Scientist: The target is the bacterial flagellar secretion chaperone FliS: MMAATNHKQFDAYKNTEISTANQGKLIIMLYDGAIRFLRLAVENMDPRSYDVVNTNIIKAQDIITELMLSLNMEEGGEIAENLFNIYAYLKKRLLEANIAKDVATVDEVLKLLGDLRSAWEEVSQKEAGRPQAAATELRSQGASFSIQG

The starting design is a 67-residue minibinder: SERERRERYKRLYQSFSPENQQGFYNFVEQAAENGDPRAIAIVDAVRAGDPEAEGALMEYVMEAIRQ

In silico complex, binder last:
Amino acid sequence: MMAATNHKQFDAYKNTEISTANQGKLIIMLYDGAIRFLRLAVENMDPRSYDVVNTNIIKAQDIITELMLSLNMEEGGEIAENLFNIYAYLKKRLLEANIAKDVATVDEVLKLLGDLRSAWEEVSQKEAGRPQAAATELRSQGASFSIQG
Amino acid sequence: SERERRERYKRLYQSFSPENQQGFYNFVEQAAENGDPRAIAIVDAVRAGDPEAEGALMEYVMEAIRQ
């Protein structure tokens, strides 16, 4: 396993930096998963494939639930609360979209998820190991979002 | 309910594309190379084909995201 790098004298430092960068990458992968499921729901928004729509919307909601459960509400303060509220809003809109089979509402969620993903990607690229900084930047962008609930 | 949580994580992991699953595994593998005993155990379980490994892997990933 370690042979993949072949540079063991740098392993501790590089692996720490890579692990921190990969933490941001993990969050982005969760967003990409949710986005992919919602795009599949939109692509299959037809009465003959509503079971596919149901399944994929629920899968996206499950990912958002995991993001909510991973928030450090005790140490994250306002930042964690703002993200929690955004995630709760997205799940509510997805429930409404699934009930109404409404593509426009899924597209709204897709746009918001895309904006959040971009914020995580930007912070991750600027400074590895800054999950708190990423939450702060997302809070700023989340505060500018229109919460329609 | 710990078993129910691990089953949820297993299903969550399985819902991801193979590319994302590989990314999650690569993250845990890097932690194992850094000497994290829990990550080492998870990598060993994956290599052994342990049916609980996917849930444990996903649980590790979600805990790392919380930080």

How does it sit?

Colleague: The structures and effects here all come from computational prediction, not measurement. The binder covers a largely hydrophobic patch on the target's helices. Its Phe16, in a loop, touches target Leu30, Gly33 and Ile63. From its second helix, Asn20, Phe24 and Phe27 cover target Asn22, Leu26 and Met29. From its fourth, Val61, Met62 and Ile65 lie against target Leu26, Ile27 and Leu30. Binder Arg8, in the first helix, forms a salt bridge with target Glu66.

Scientist: Tell me whether the binder swap Gly23Ala affects binding.

Colleague: It seems to: predicted binding weakens. Gly23, in the second helix, only grazes target Met29, and with alanine the mutant has no reliable pose. Perhaps the helix passes too close to the target to fit even a methyl group.

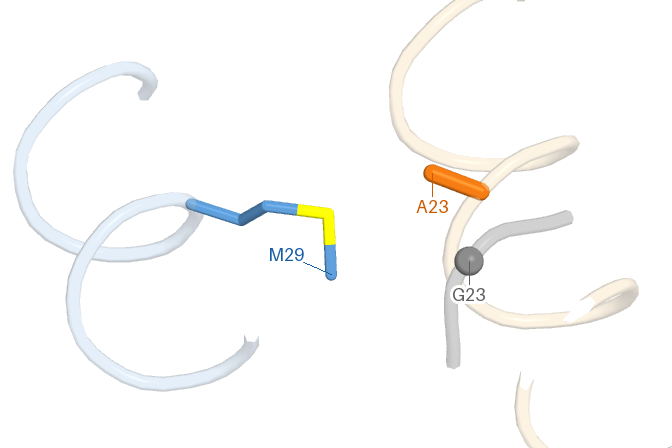
Gly23Ala beside target Met29, with the old side chain gray, the new one orange and target residues blue. Dashes in these pictures mark polar contacts in a single prediction; the text goes by what most predictions agree on, which may be fewer bonds.

Scientist: Does Ser15Thr bind more tightly or more loosely than the working design?

Colleague: Neither; it is predicted to bind about as well. Both versions of this first-helix residue rest on target Phe37 and make a backbone hydrogen bond to target Arg36. Threonine's extra methyl apparently adds little, so serine stays.

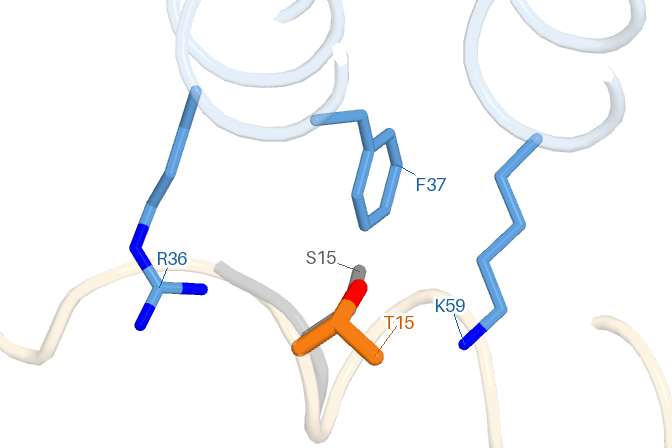
Ser15Thr with target Arg36, Phe37 and Lys59.

Scientist: Does Asn34Thr leave binding better or worse?

Colleague: Predicted binding looks about equal. Neither side chain makes lasting contact with the target from this spot in the second helix, so we keep asparagine.

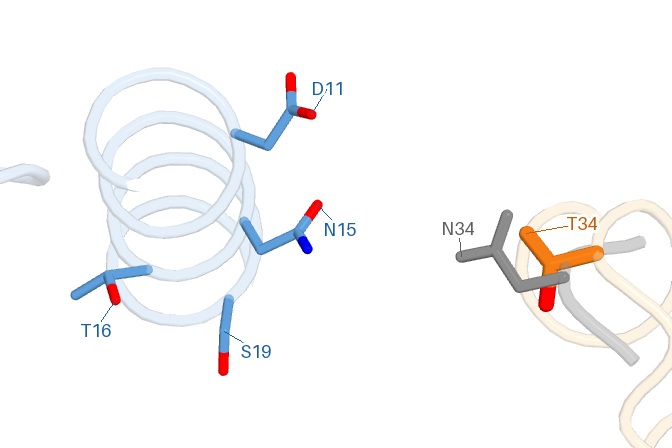
Asn34Thr with target Asp11, Asn15, Thr16 and Ser19.

Scientist: Does Glu33Tyr, next door, affect binding?

Colleague: Not appreciably, in the prediction. The ring finds no steady partner on the target, and neither does the glutamate. Binder Asn20 gains a hydrogen bond to the backbone of target Met29, but with no clear benefit, so the swap is left out.

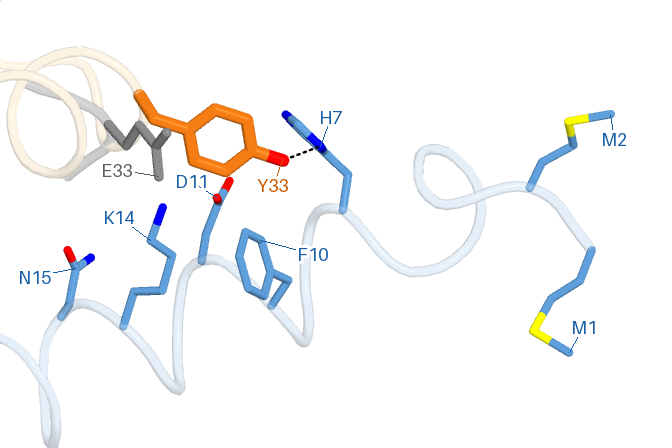
Glu33Tyr with nearby target residues, including His7, Phe10, Asp11 and Lys14.

Scientist: Is Tyr60Phe tighter or looser than the working design?

Colleague: Tighter, as modelled, and it becomes the working design. The swap removes a hydroxyl in the fourth helix, where neither ring holds a contact with the target. The pose shifts, so the effect may be indirect, but the contacts don't explain it.

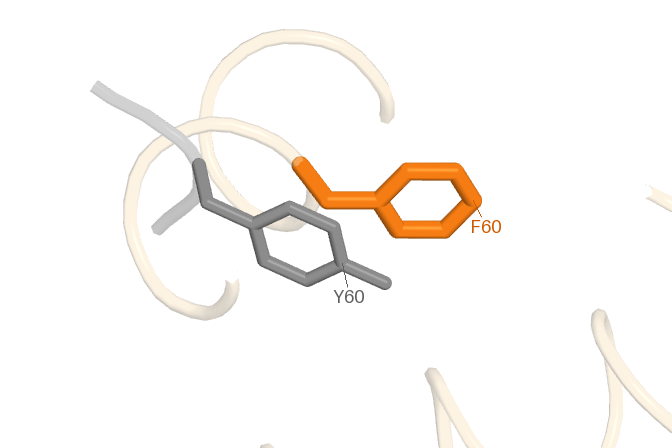
Tyr60Phe, with no target residue close enough to draw.

Scientist: Is binding better or worse with Arg47Lys?

Colleague: Neither, by the prediction. This trades one positive side chain for another in the third helix, away from the target. The pose moves, but arginine stays.

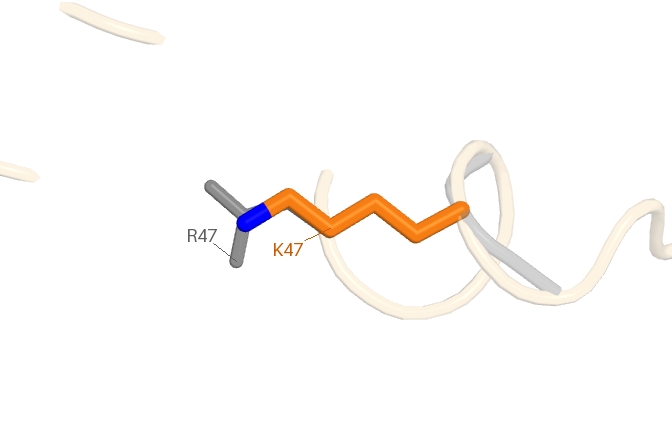
Arg47Lys, with no target residue near enough to show.

Scientist: Tell me whether Ile65Tyr makes a difference.

Colleague: It seems to: predicted binding weakens sharply. In the working design, Ile65 nestles against target Leu26, Ile27 and Leu30, and its backbone hydrogen-bonds to target Gln23. With tyrosine, the binder cannot be placed with confidence. A long, hydroxyl-tipped ring is probably the wrong shape for that cluster of leucines and isoleucine.

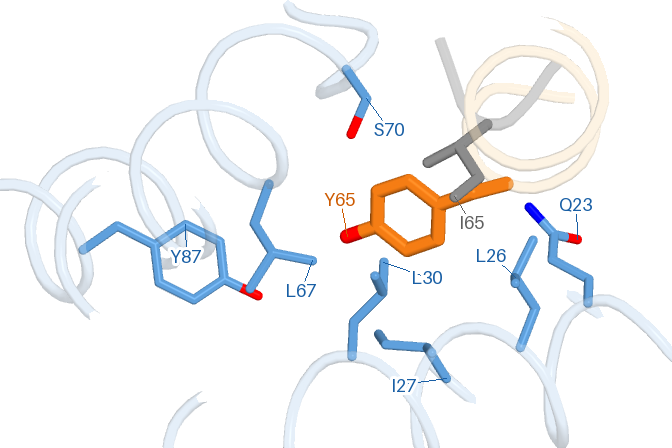
Ile65Tyr amid target Gln23, Leu26, Ile27 and Leu30.

Scientist: Does the binder's Glu29Arg tighten or loosen binding?

Colleague: Neither; computed binding is much the same. The charge reverses and the pose shifts, but this second-helix position has no persistent target contact either way. Glutamate stays.

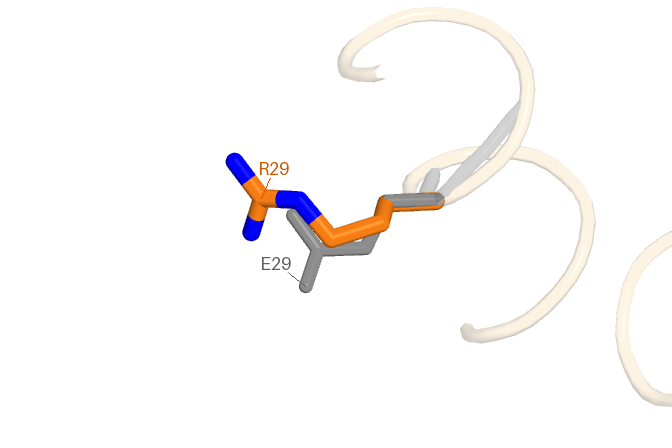
Glu29Arg, with no target residue within drawing range.

Scientist: Does Met62Asn leave things better or worse?

Colleague: Worse for predicted binding. Met62 reaches from the fourth helix to target Leu30 and Glu66, while the mutant's pose is uncertain. Asparagine is shorter and polar, so it likely cannot replace methionine's greasy cover over that leucine.

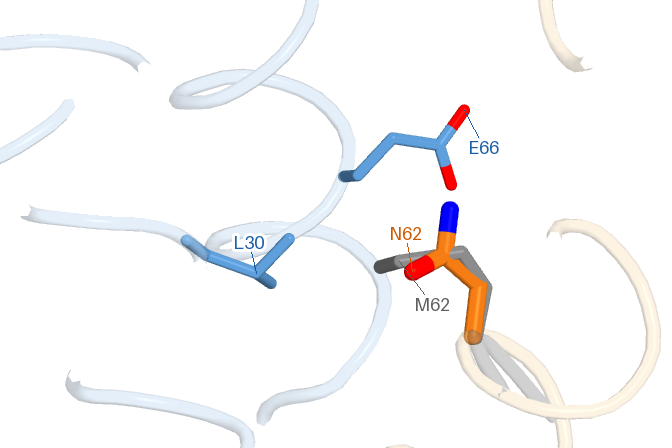
Met62Asn with target Leu30 and Glu66, the mutant overlaid on the earlier pose.

Scientist: Does Phe16Leu, in the loop, affect binding?

Colleague: It seems to: predicted binding improves greatly, and this becomes the working design. Phenylalanine lies against target Leu30, Gly33 and Ile63, whereas leucine only brushes Ile63. Binder Asn20 also gains the hydrogen bond to the backbone of target Met29, though that bond brings no clear gain in Glu33Tyr. The contacts alone don't account for the result. Possibly a smaller hydrophobic residue lets the surrounding interface settle more comfortably.

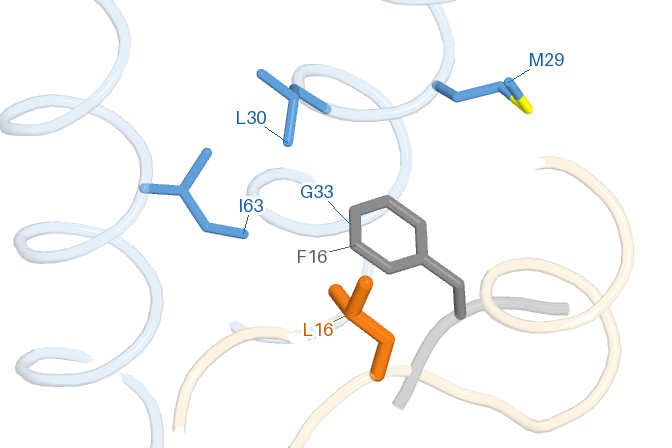
Phe16Leu with target Met29, Leu30, Gly33 and Ile63.

Scientist: At the same position, does Leu16Asn bind more tightly or more loosely?

Colleague: Far more loosely, in the prediction. Asparagine grazes target Met29 instead of Ile63. Binder Asn20 gains packing against that methionine, but binder Leu12 loses target Ile63, and binder Ser17 loses target Arg36. Asparagine is close to leucine in size, so being smaller than phenylalanine is apparently not enough: the side chain also seems to need to be nonpolar. Leucine stays.

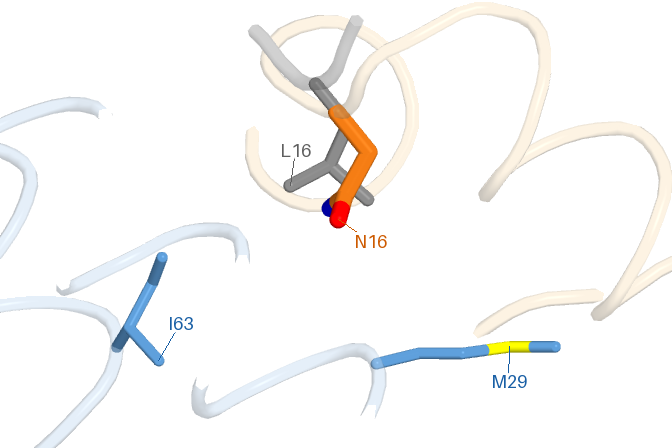
Leu16Asn with target Met29 and Ile63.

Scientist: Is Gly23Met better or worse than the working design?

Colleague: Predicted binding is much worse. Glycine's light touch on target Met29 gives way to a mutant with no dependable pose. Taken with alanine, this suggests there is no room for a side chain here, even a flexible one.

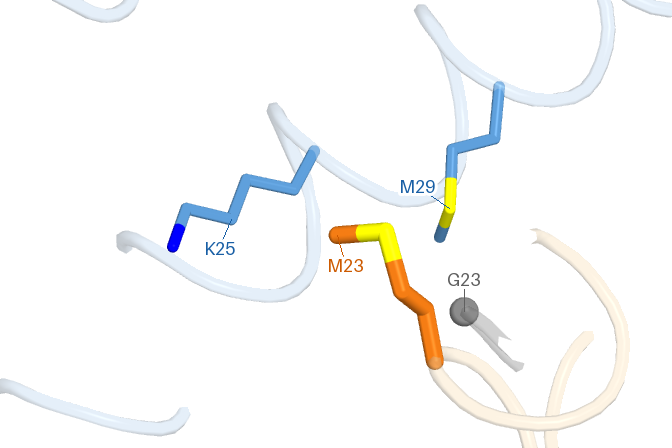
Gly23Met beside target Lys25 and Met29.

Scientist: Tell me whether Phe27Leu changes binding.

Colleague: It seems to: computed binding falls steeply. The ring of Phe27 lies against target Asn22 and Leu26, and with leucine no convincing pose emerges. Leucine is still hydrophobic, so the missing ingredient is probably the ring's reach and broad, flat face.

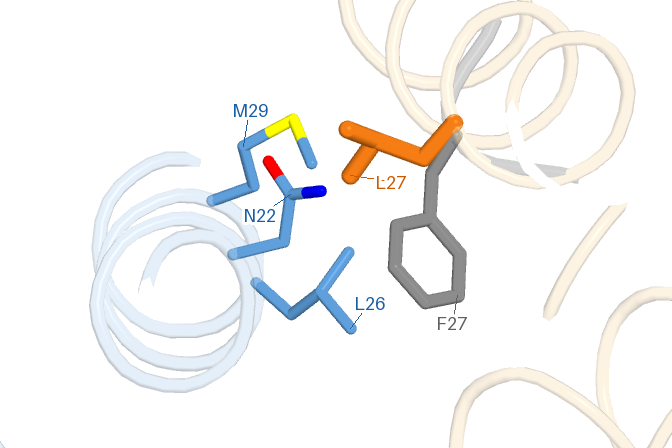
Phe27Leu with target Asn22, Leu26 and Met29, the mutant overlaid on the earlier pose.

Scientist: And Ile65Met, tighter or looser?

Colleague: Much looser, as modelled. Methionine keeps the backbone hydrogen bond to target Gln23 and the packing against Leu26, Ile27 and Leu30. It even reaches target Ser70, and binder Arg66 gains a salt bridge with target Glu66. So the contacts don't explain the drop. Since tyrosine also fares badly, I infer that the site favors isoleucine's compact, branched shape over longer side chains.

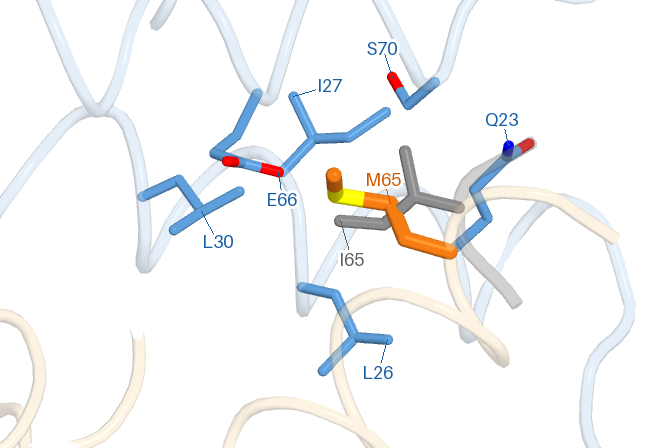
Ile65Met with target Gln23, Leu26, Ile27, Leu30, Glu66 and Ser70.

Scientist: Does Leu12Phe leave binding better or worse?

Colleague: Better, by the prediction, and it is carried into the working design. From the first helix, leucine touches only target Ile63, while phenylalanine spans Leu30, Ile63 and Glu66. The pose shifts: binder Leu16 now presses against target Ile63, and binder Glu19 forms a salt bridge with target Arg36. In exchange, binder Tyr9, Ser15 and Ser17 lose their packing against target Glu66, Lys59 and Arg36, respectively. The ring plausibly helps by covering more hydrophobic surface, including some that Phe16 covers in the starting design.

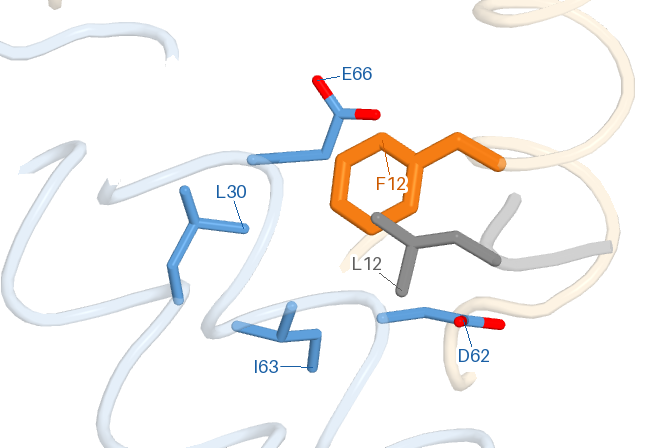
Leu12Phe with target Leu30, Asp62, Ile63 and Glu66.

Scientist: Does Phe24Ile have an effect on binding?

Colleague: It seems to: predicted binding weakens drastically. From the second helix, Phe24 stretches across target Leu26, Met29 and Leu30, in the middle of the patch. The isoleucine mutant has no trustworthy pose. Its shorter, branched side chain probably cannot bridge those residues as the ring does.

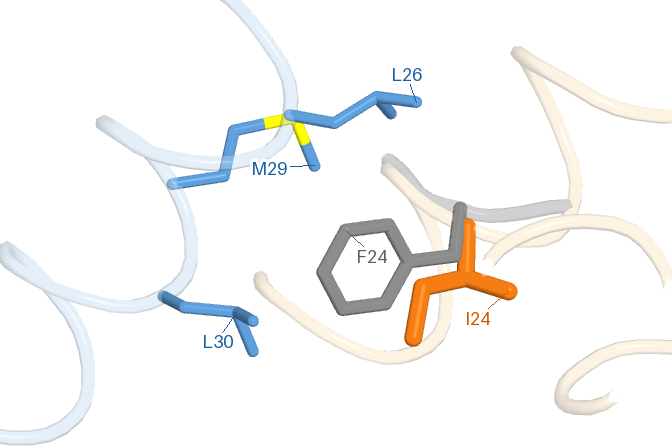
Phe24Ile with target Leu26, Met29 and Leu30, the mutant overlaid on the earlier pose.

Scientist: Which design comes out best overall?

Colleague: The one carrying Tyr60Phe, Phe16Leu and Leu12Phe. Its modelled interface is confident, and it is predicted to bind far better than the starting design.

Its sequence is: SERERRERYKRFYQSLSPENQQGFYNFVEQAAENGDPRAIAIVDAVRAGDPEAEGALMEFVMEAIRQ

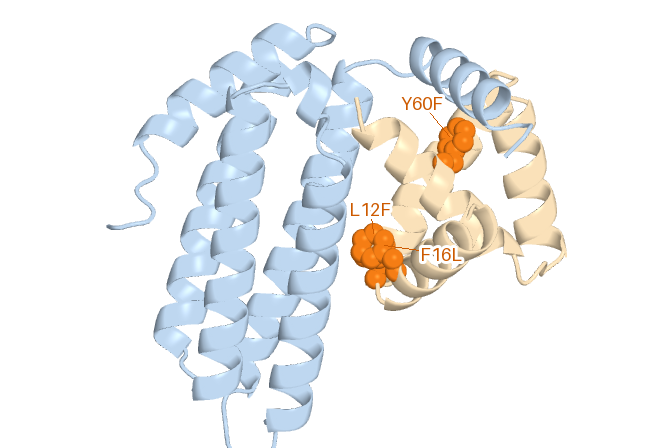
The final complex, with the target pale blue, the binder pale orange and the side chains that differ from the start as orange spheres.

Scientist: So what does this target want from a binder?

Colleague: The predictions favor well-fitted hydrophobic cover over target Leu26, Ile27, Met29, Leu30 and Ile63. On the binder, that means phenylalanine at 12, 24 and 27, leucine at 16, methionine at 62 and isoleucine at 65, with glycine leaving room at 23. Phenylalanine is also favored over tyrosine at 60, without steady target contact.

Around that core, binder Arg8 and Glu19 pair with target Glu66 and Arg36, and binder Asn20 hydrogen-bonds to the backbone of target Met29, though no swap tests those binder residues directly. The swaps at binder positions 15, 29, 33, 34 and 47 make little predicted difference.

The predictions argue against adding a side chain at binder position 23, putting polar asparagine at 16 or 62, trading the rings at 24 and 27 for smaller aliphatic groups, or lengthening the residue at 65. Fit appears to matter more than simply touching more of the target.